# Reading the interface between a minibinder and a carrier domain

The target is a carrier domain-containing protein from Streptomycetaceae. Its site is a mostly helical surface that mixes nonpolar, polar and acidic side chains.

Target sequence: MTDPTEDIRRIWSTVLGTEVQDIDVNFFDAGGHSLLVMVLQEHLEELAVREIALEDLFEHPTIRAQAGLLAGGPATGAVPDAGLGARDRSQLLGRNRSETVEDRA

Starting minibinder, 74 residues: NYFGRKLVKVFSLIYEHYVKIPVEAGAPREVIERNRNFIRGAYEILARFDDESGIPELEEAKRMAKRILEKALA

Structure prediction before any mutation:
């Protein structure tokens, strides 16, 4: 799956009933509430063509974070050839050994 | 009943991420109070939804959400 950021932005705008421009805003700060997070889950599962846990939405509460979640999982393995030691959270963004992670069905 | 179970899980996650984790991380009092107000607002939305729908499982979910809110305010 390519970068789903714009697809997720559209989903948020649909779920919240208003246009969401800031991809770093927390879903609840953007006007979401407990009932809407369940609707968001269903839309994200349809986009990703896989199940998405409610816990993941709370760990990835922004459009940007959810784009990373859908594109390659929570710690995307899009790593260049030089994946040396990974101990930092920022290294989970793609400095490990695997650079070819196929989109999940 | 499946809907009610999912709702209870959402409120448990709200408590965990908006109260428990921030308190354990030493978040400022202002942040904790903001988060408590947010949890109260989420409960008020749920309470109004039940008045329109009449779904019995929501009454159980509301009781559990109230318990979570009371723990968050303690």
């Amino acid at each position: 799956m390519t970068d789903p950021t714009e697809d997720i932005r559209r989903i948020w705008s649909t779920v919240l009933g208003t246009e969401v421009q800031d991809i770093d805003v927390n879903f609840f700060d953007a006007g979401g509430h407990s009932l809407l997070v369940m609707v968001l889950q269903e839309h994200l599962e349809e986009l990703a063509v896989r199940e998405i846990a409610l816990e993941d939405l709370f760990e990835h509460p922004t459009i940007r974070a959810q784009a990373g979640l859908l594109a390659g999982g929570p710690a995307t393995g899009a790593v260049p050839d030089a994946g040396l030691g990974a101990r930092d959270r920022s290294q989970l963004l793609g400095r490990n050994r695997s650079e070819t992670v196929e989109d999940r069905a | 009943n499946y809907f009610g179970r999912k709702l209870v899980k959402v409120f448990s996650l709200i408590y965990e991420h908006y109260v428990k984790i921030p308190v354990e991380a030493g978040a400022p009092r202002e942040v904790i109070e903001r988060n408590r107000n947010f949890i109260r607002g989420a409960y008020e939305i749920l309470a109004r939804f039940d008045d329109e729908s009449g779904i019995p499982e929501l009454e159980e979910a509301k009781r559990m959400a109230k318990r979570i809110l009371e723990k968050a305010l303690a």

The binder's first helix lies across target S34, L35, M38, L54 and F58, while its second reaches target F28, H33 and L35. All structures and outcomes here are computed, and binding has not been measured. Each candidate is compared with the parent sequence, the best design up to that point.

## F3L, L7H and H17M

What happens when these replacements enter the binder's first helix together?

Prediction: They are predicted to destabilize the complex, and the parent sequence stays. Binder F3 originally touches target M38, L7 touches L35 and M38, and H17 meets F58. The candidate cannot be placed reliably, so its contacts offer no explanation.

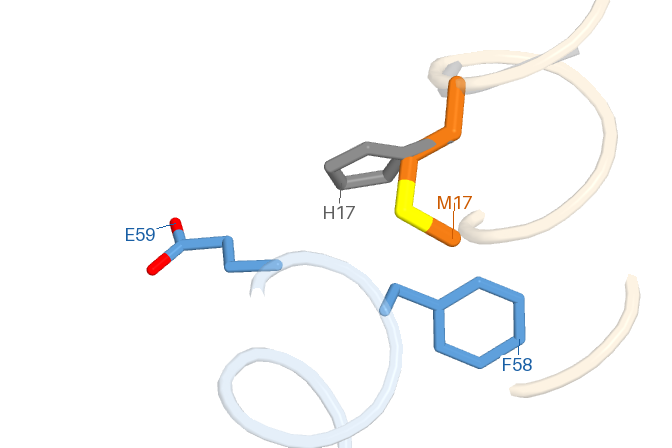
H17M overlaid on the parent pose near target F58 and E59, with the old side chain gray, the new one orange and target residues blue. Dashes in these pictures mark polar contacts in a single prediction; the discussion ignores those that don't recur across predictions.

## L7Q

How does glutamine compare with leucine at binder position 7?

Prediction: Predicted affinity is higher, and L7Q is carried forward. In a shifted pose, glutamine keeps leucine's contacts with target L35 and M38 and hydrogen-bonds to the side chain and backbone of S34. Its amide probably satisfies polar groups beside the nonpolar patch.

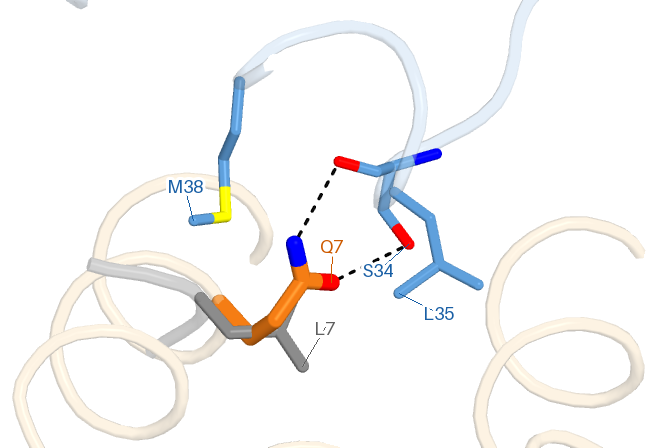
L7Q beside target S34, L35 and M38.

## A42N

What does asparagine do at position 42, in the binder's second helix?

Prediction: A42N is predicted to stabilize the complex greatly and joins the parent sequence. Alanine only grazes target S34. As the pose adjusts, asparagine rests against H33 and S34 and hydrogen-bonds to the serine's backbone and side chain, suggesting that both reach and polarity help.

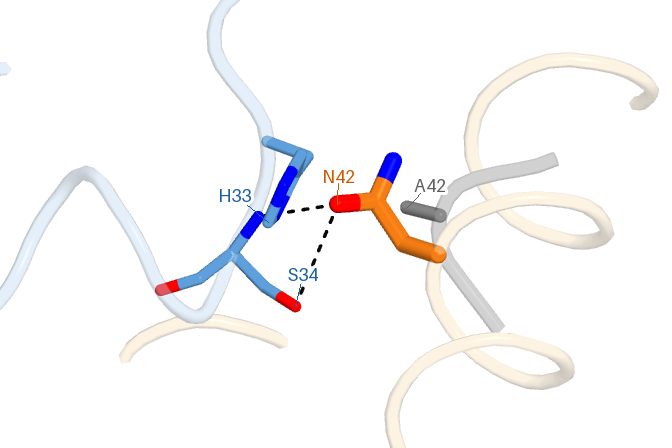
A42N with target H33 and S34.

## I14L, I21R and F38M

How does the binder respond to these changes across both helices?

Prediction: The set is predicted to be beneficial and is kept. Binder L14 adds target F28 to the position's existing F58 contact. R21 forms a salt bridge with target E59, where isoleucine had no lasting partner, and binder M38 preserves contact with target F28. Better packing and charge pairing may both contribute, but no replacement is isolated.

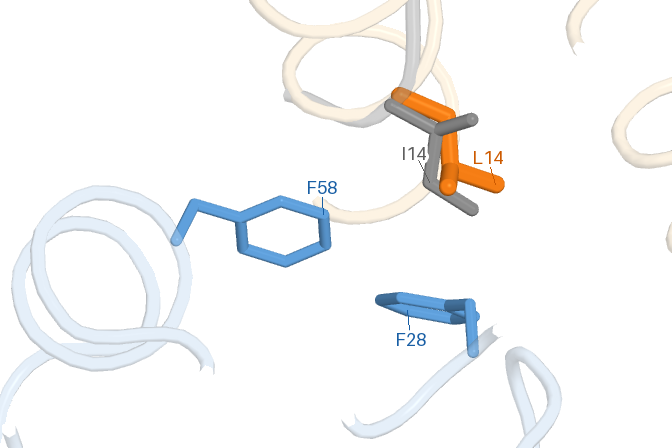
I14L near target F28 and F58.

## Q7L

What if binder position 7 returns to leucine?

Prediction: Predicted affinity is lower, so Q7 stays. Leucine still touches target L35 and M38 but cannot hydrogen-bond to S34, and the pose moves. This supports the inference that the amide matters.

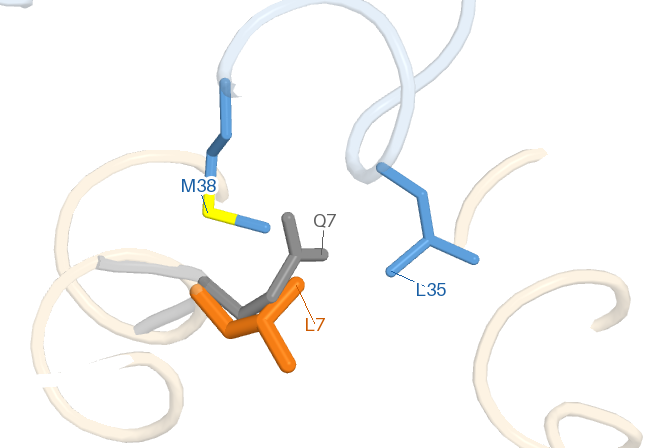
Q7L beside target L35 and M38.

## K6M

What follows when binder K6 becomes an uncharged methionine?

Prediction: The replacement is predicted to be deleterious and is set aside. Both side chains lie against target M38 and L54, but only lysine hydrogen-bonds to Q41. Binder N42 also loses its packing against target S34. Either loss might matter in this particular parent sequence.

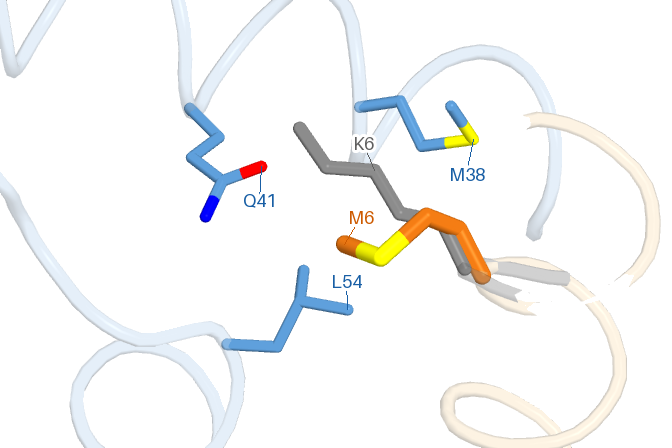
K6M among target M38, Q41 and L54.

## F49Y

Does adding a hydroxyl to binder F49 matter?

Prediction: F49Y is predicted to be neutral, and phenylalanine remains. Either ring rests on target L35, and the hydroxyl gains no target partner.

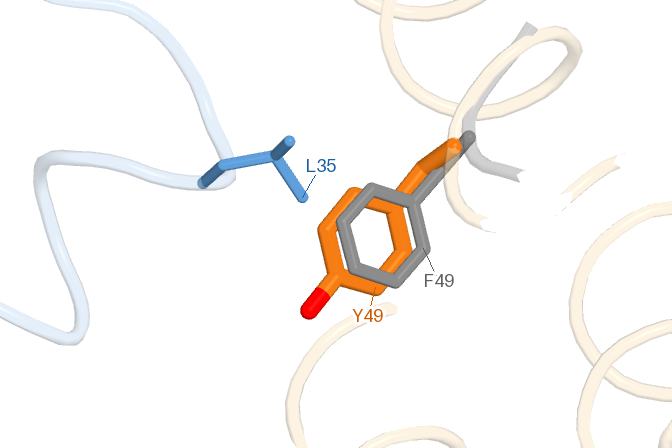
F49Y next to target L35.

## F3L, Q7L and H17N

How do leucines at binder positions 3 and 7 fare alongside asparagine at 17?

Prediction: Predicted affinity is far lower, and the parent sequence stands. Binder L3 keeps target M38 but loses L35, L7 gives up the S34 hydrogen bonds, and N17 keeps F58 but loses E59. Q7L alone costs less, so the other replacements probably add to the penalty, in unknown shares.

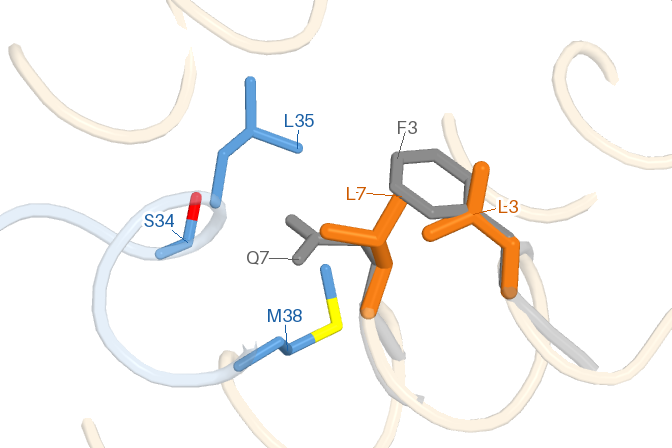
Q7L and F3L with target S34, L35 and M38.

## D50I

What comes of exchanging aspartate for isoleucine at binder position 50?

Prediction: This candidate is predicted to stabilize the complex and becomes the parent sequence. Neither residue touches the target consistently, so the contacts do not explain the gain. An effect on the binder's own helix is possible.

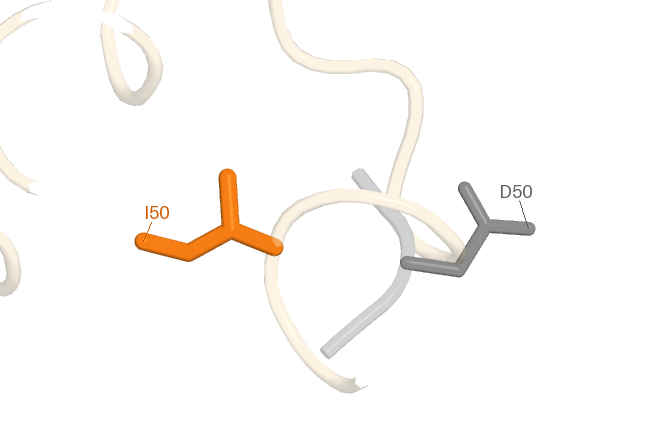
D50I, with no target residue close enough to draw.

## V10S, R21Y and P28N

What results from these changes to the binder's first helix and the following loop?

Prediction: Together they are predicted to be deleterious, and none is kept. Binder V10 sits against target S34, L54 and F58. Serine hydrogen-bonds to the S34 backbone and touches target M38, but leaves L54 and F58. Binder Y21 loses the E59 salt bridge, while binder position 28 has no regular target contact either way. In the altered pose, binder Q7 also loses its S34 hydrogen bonds, so the new bond apparently cannot offset the losses.

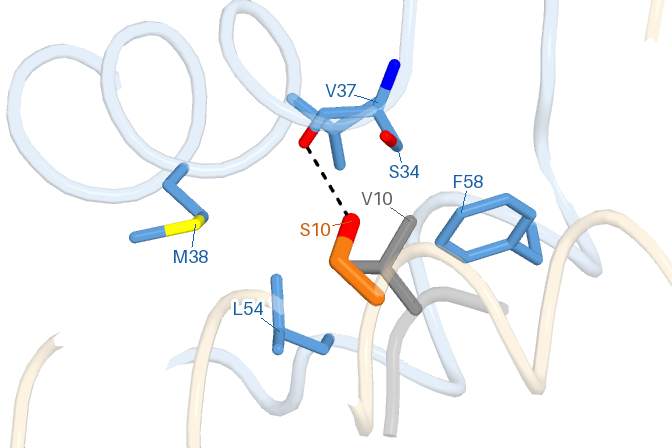
V10S amid target S34, V37, M38, L54 and F58.

## Q7Y

How does tyrosine, another polar side chain, behave at binder position 7?

Prediction: Q7Y is predicted to destabilize the complex, so glutamine is retained. The ring touches target L35 and M38 but makes neither of glutamine's hydrogen bonds to S34. Polarity seems useful here only with suitable geometry.

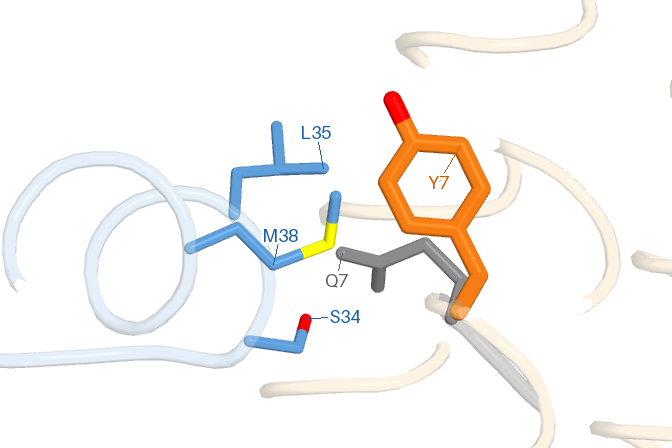
Q7Y near target S34, L35 and M38.

## H17Y

What does a larger ring do at binder position 17?

Prediction: Predicted affinity is about the same, and H17 stays. Tyrosine keeps the contacts with target F58 and E59 and adds a hydrogen bond to E59. The binder also repositions and its V10 leaves target F58, which may cancel any benefit.

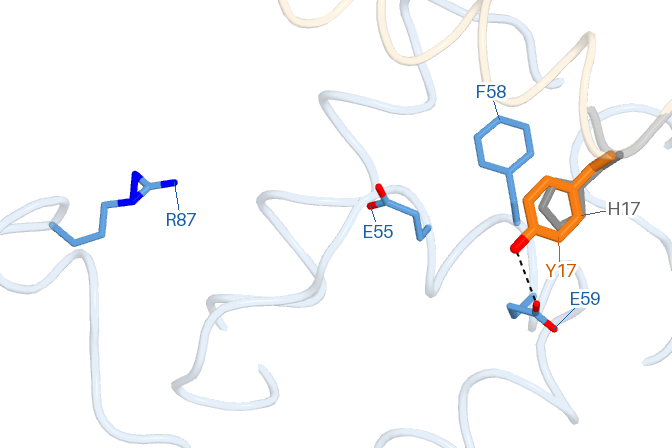
H17Y with target E55, F58 and E59.

## F11R, E30D and F49A

What happens when two binder phenylalanines are replaced and an acidic side chain is shortened?

Prediction: The combination is predicted to be strongly deleterious and is dropped. Binder R11 trades packing against target S34 for a hydrogen bond, while binder Q7 loses its bond to that serine's side chain. A49 scarcely reaches target L35, and binder position 30 stays off the interface. Lost aromatic packing is a plausible cause, though the effects cannot be separated.

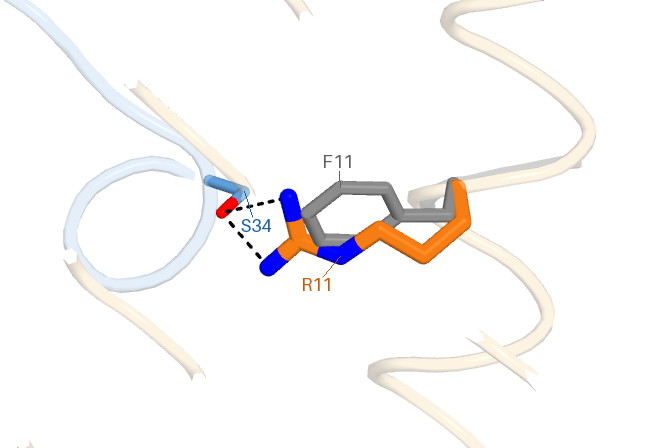
F11R beside target S34.

## K6M in a parent sequence with I50

How does methionine at binder position 6 fare now that D50I is present?

Prediction: Here it is predicted to be neutral, and lysine remains. The hydrogen bond to target Q41 again disappears while the contacts with target M38 and L54 persist. This time the pose changes and binder Y18 settles against target N26, perhaps compensating.

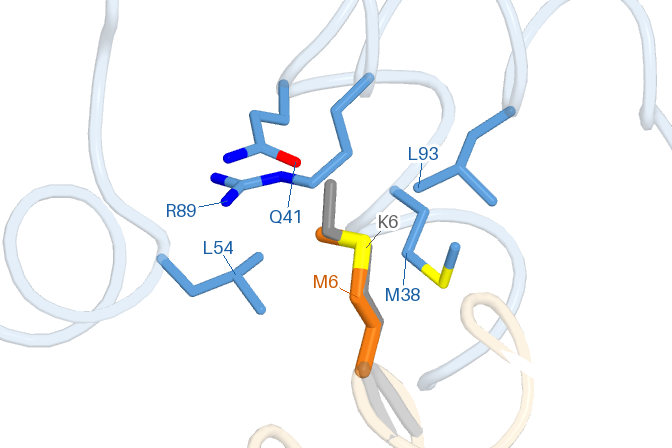
K6M near target M38, Q41 and L54.

## K9L, L14V and A25Q

What is the joint effect of these replacements along the binder's first helix?

Prediction: Predicted affinity is much lower, so the parent sequence is unchanged. Binder L9 still touches target L54 but forfeits the E55 salt bridge. V14 retains target F28 and F58, and Q25, like alanine, has no stable target partner. Binder Q7 also loses its bond to the target S34 side chain. The missing charge pair may contribute, but it is not tested alone.

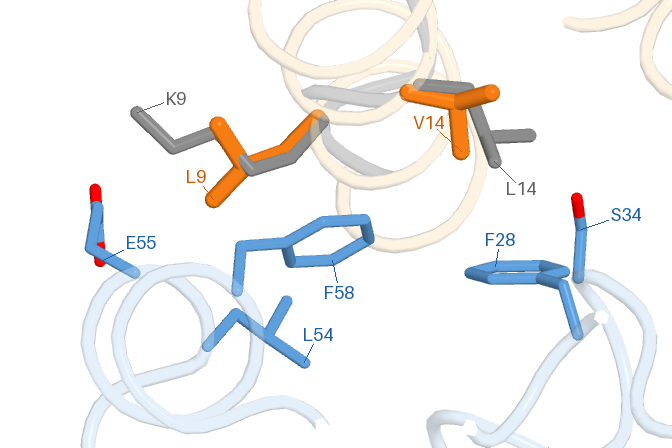
L14V and K9L with target F28, L54, E55 and F58.

## L14M

How does a flexible methionine compare with binder L14?

Prediction: A neutral effect is predicted, and leucine stays. Despite a shift in pose, both residues contact target F28 and F58, suggesting that these rings accept either nonpolar shape.

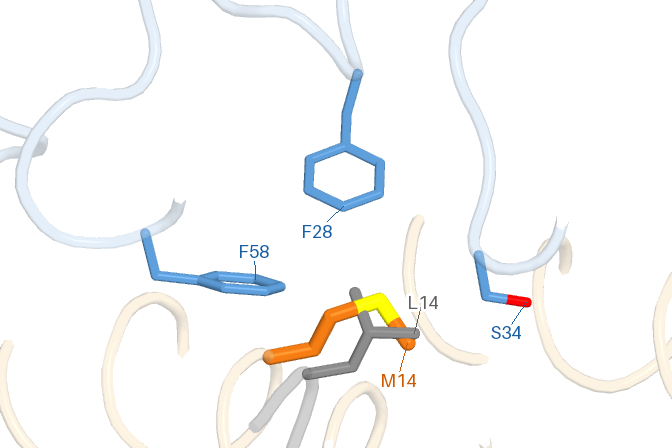
L14M near target F28, S34 and F58.

## What the target wants from a binder

The best design in the series carries L7Q, I14L, I21R, F38M, A42N and D50I. Its interface is modelled with confidence, and its predicted affinity is far higher than that of the starting design.

Final sequence: NYFGRKQVKVFSLLYEHYVKRPVEAGAPREVIERNRNMIRGNYEILARFIDESGIPELEEAKRMAKRILEKALA

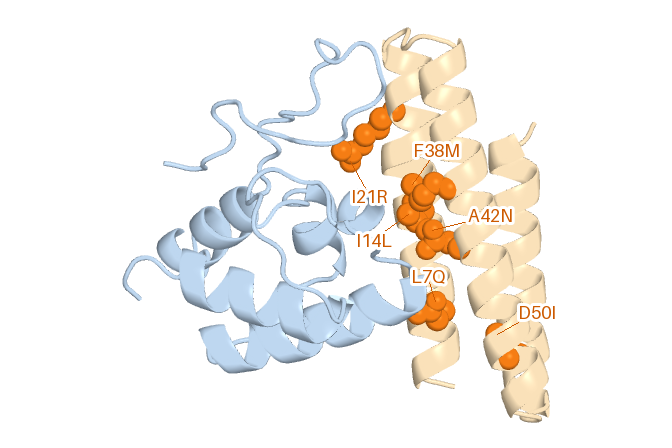
The whole complex, with the target pale blue, the binder pale orange and side chains that differ from the start as orange spheres.

The predictions most clearly favor amides around target S34: glutamine at binder position 7 and asparagine at 42, each supported by a single replacement. They also favor nonpolar coverage on either side. Binder F3, I45 and F49 cover target L35, F11 lies against S34, and V10, L13, L14 and Y18 cover the surface formed by target F28, L54 and F58. Positive side chains at binder positions 9 and 21 pair with target E55 and E59, although their support comes only from combined replacements.

Tyrosine at binder position 17 or 49 and methionine at 14 appear tolerated, while the value of K6 depends on the surrounding sequence. The predictions disfavor leucine or tyrosine at position 7, as well as combinations that strip away nonpolar packing or salt bridges, even when a new hydrogen bond forms.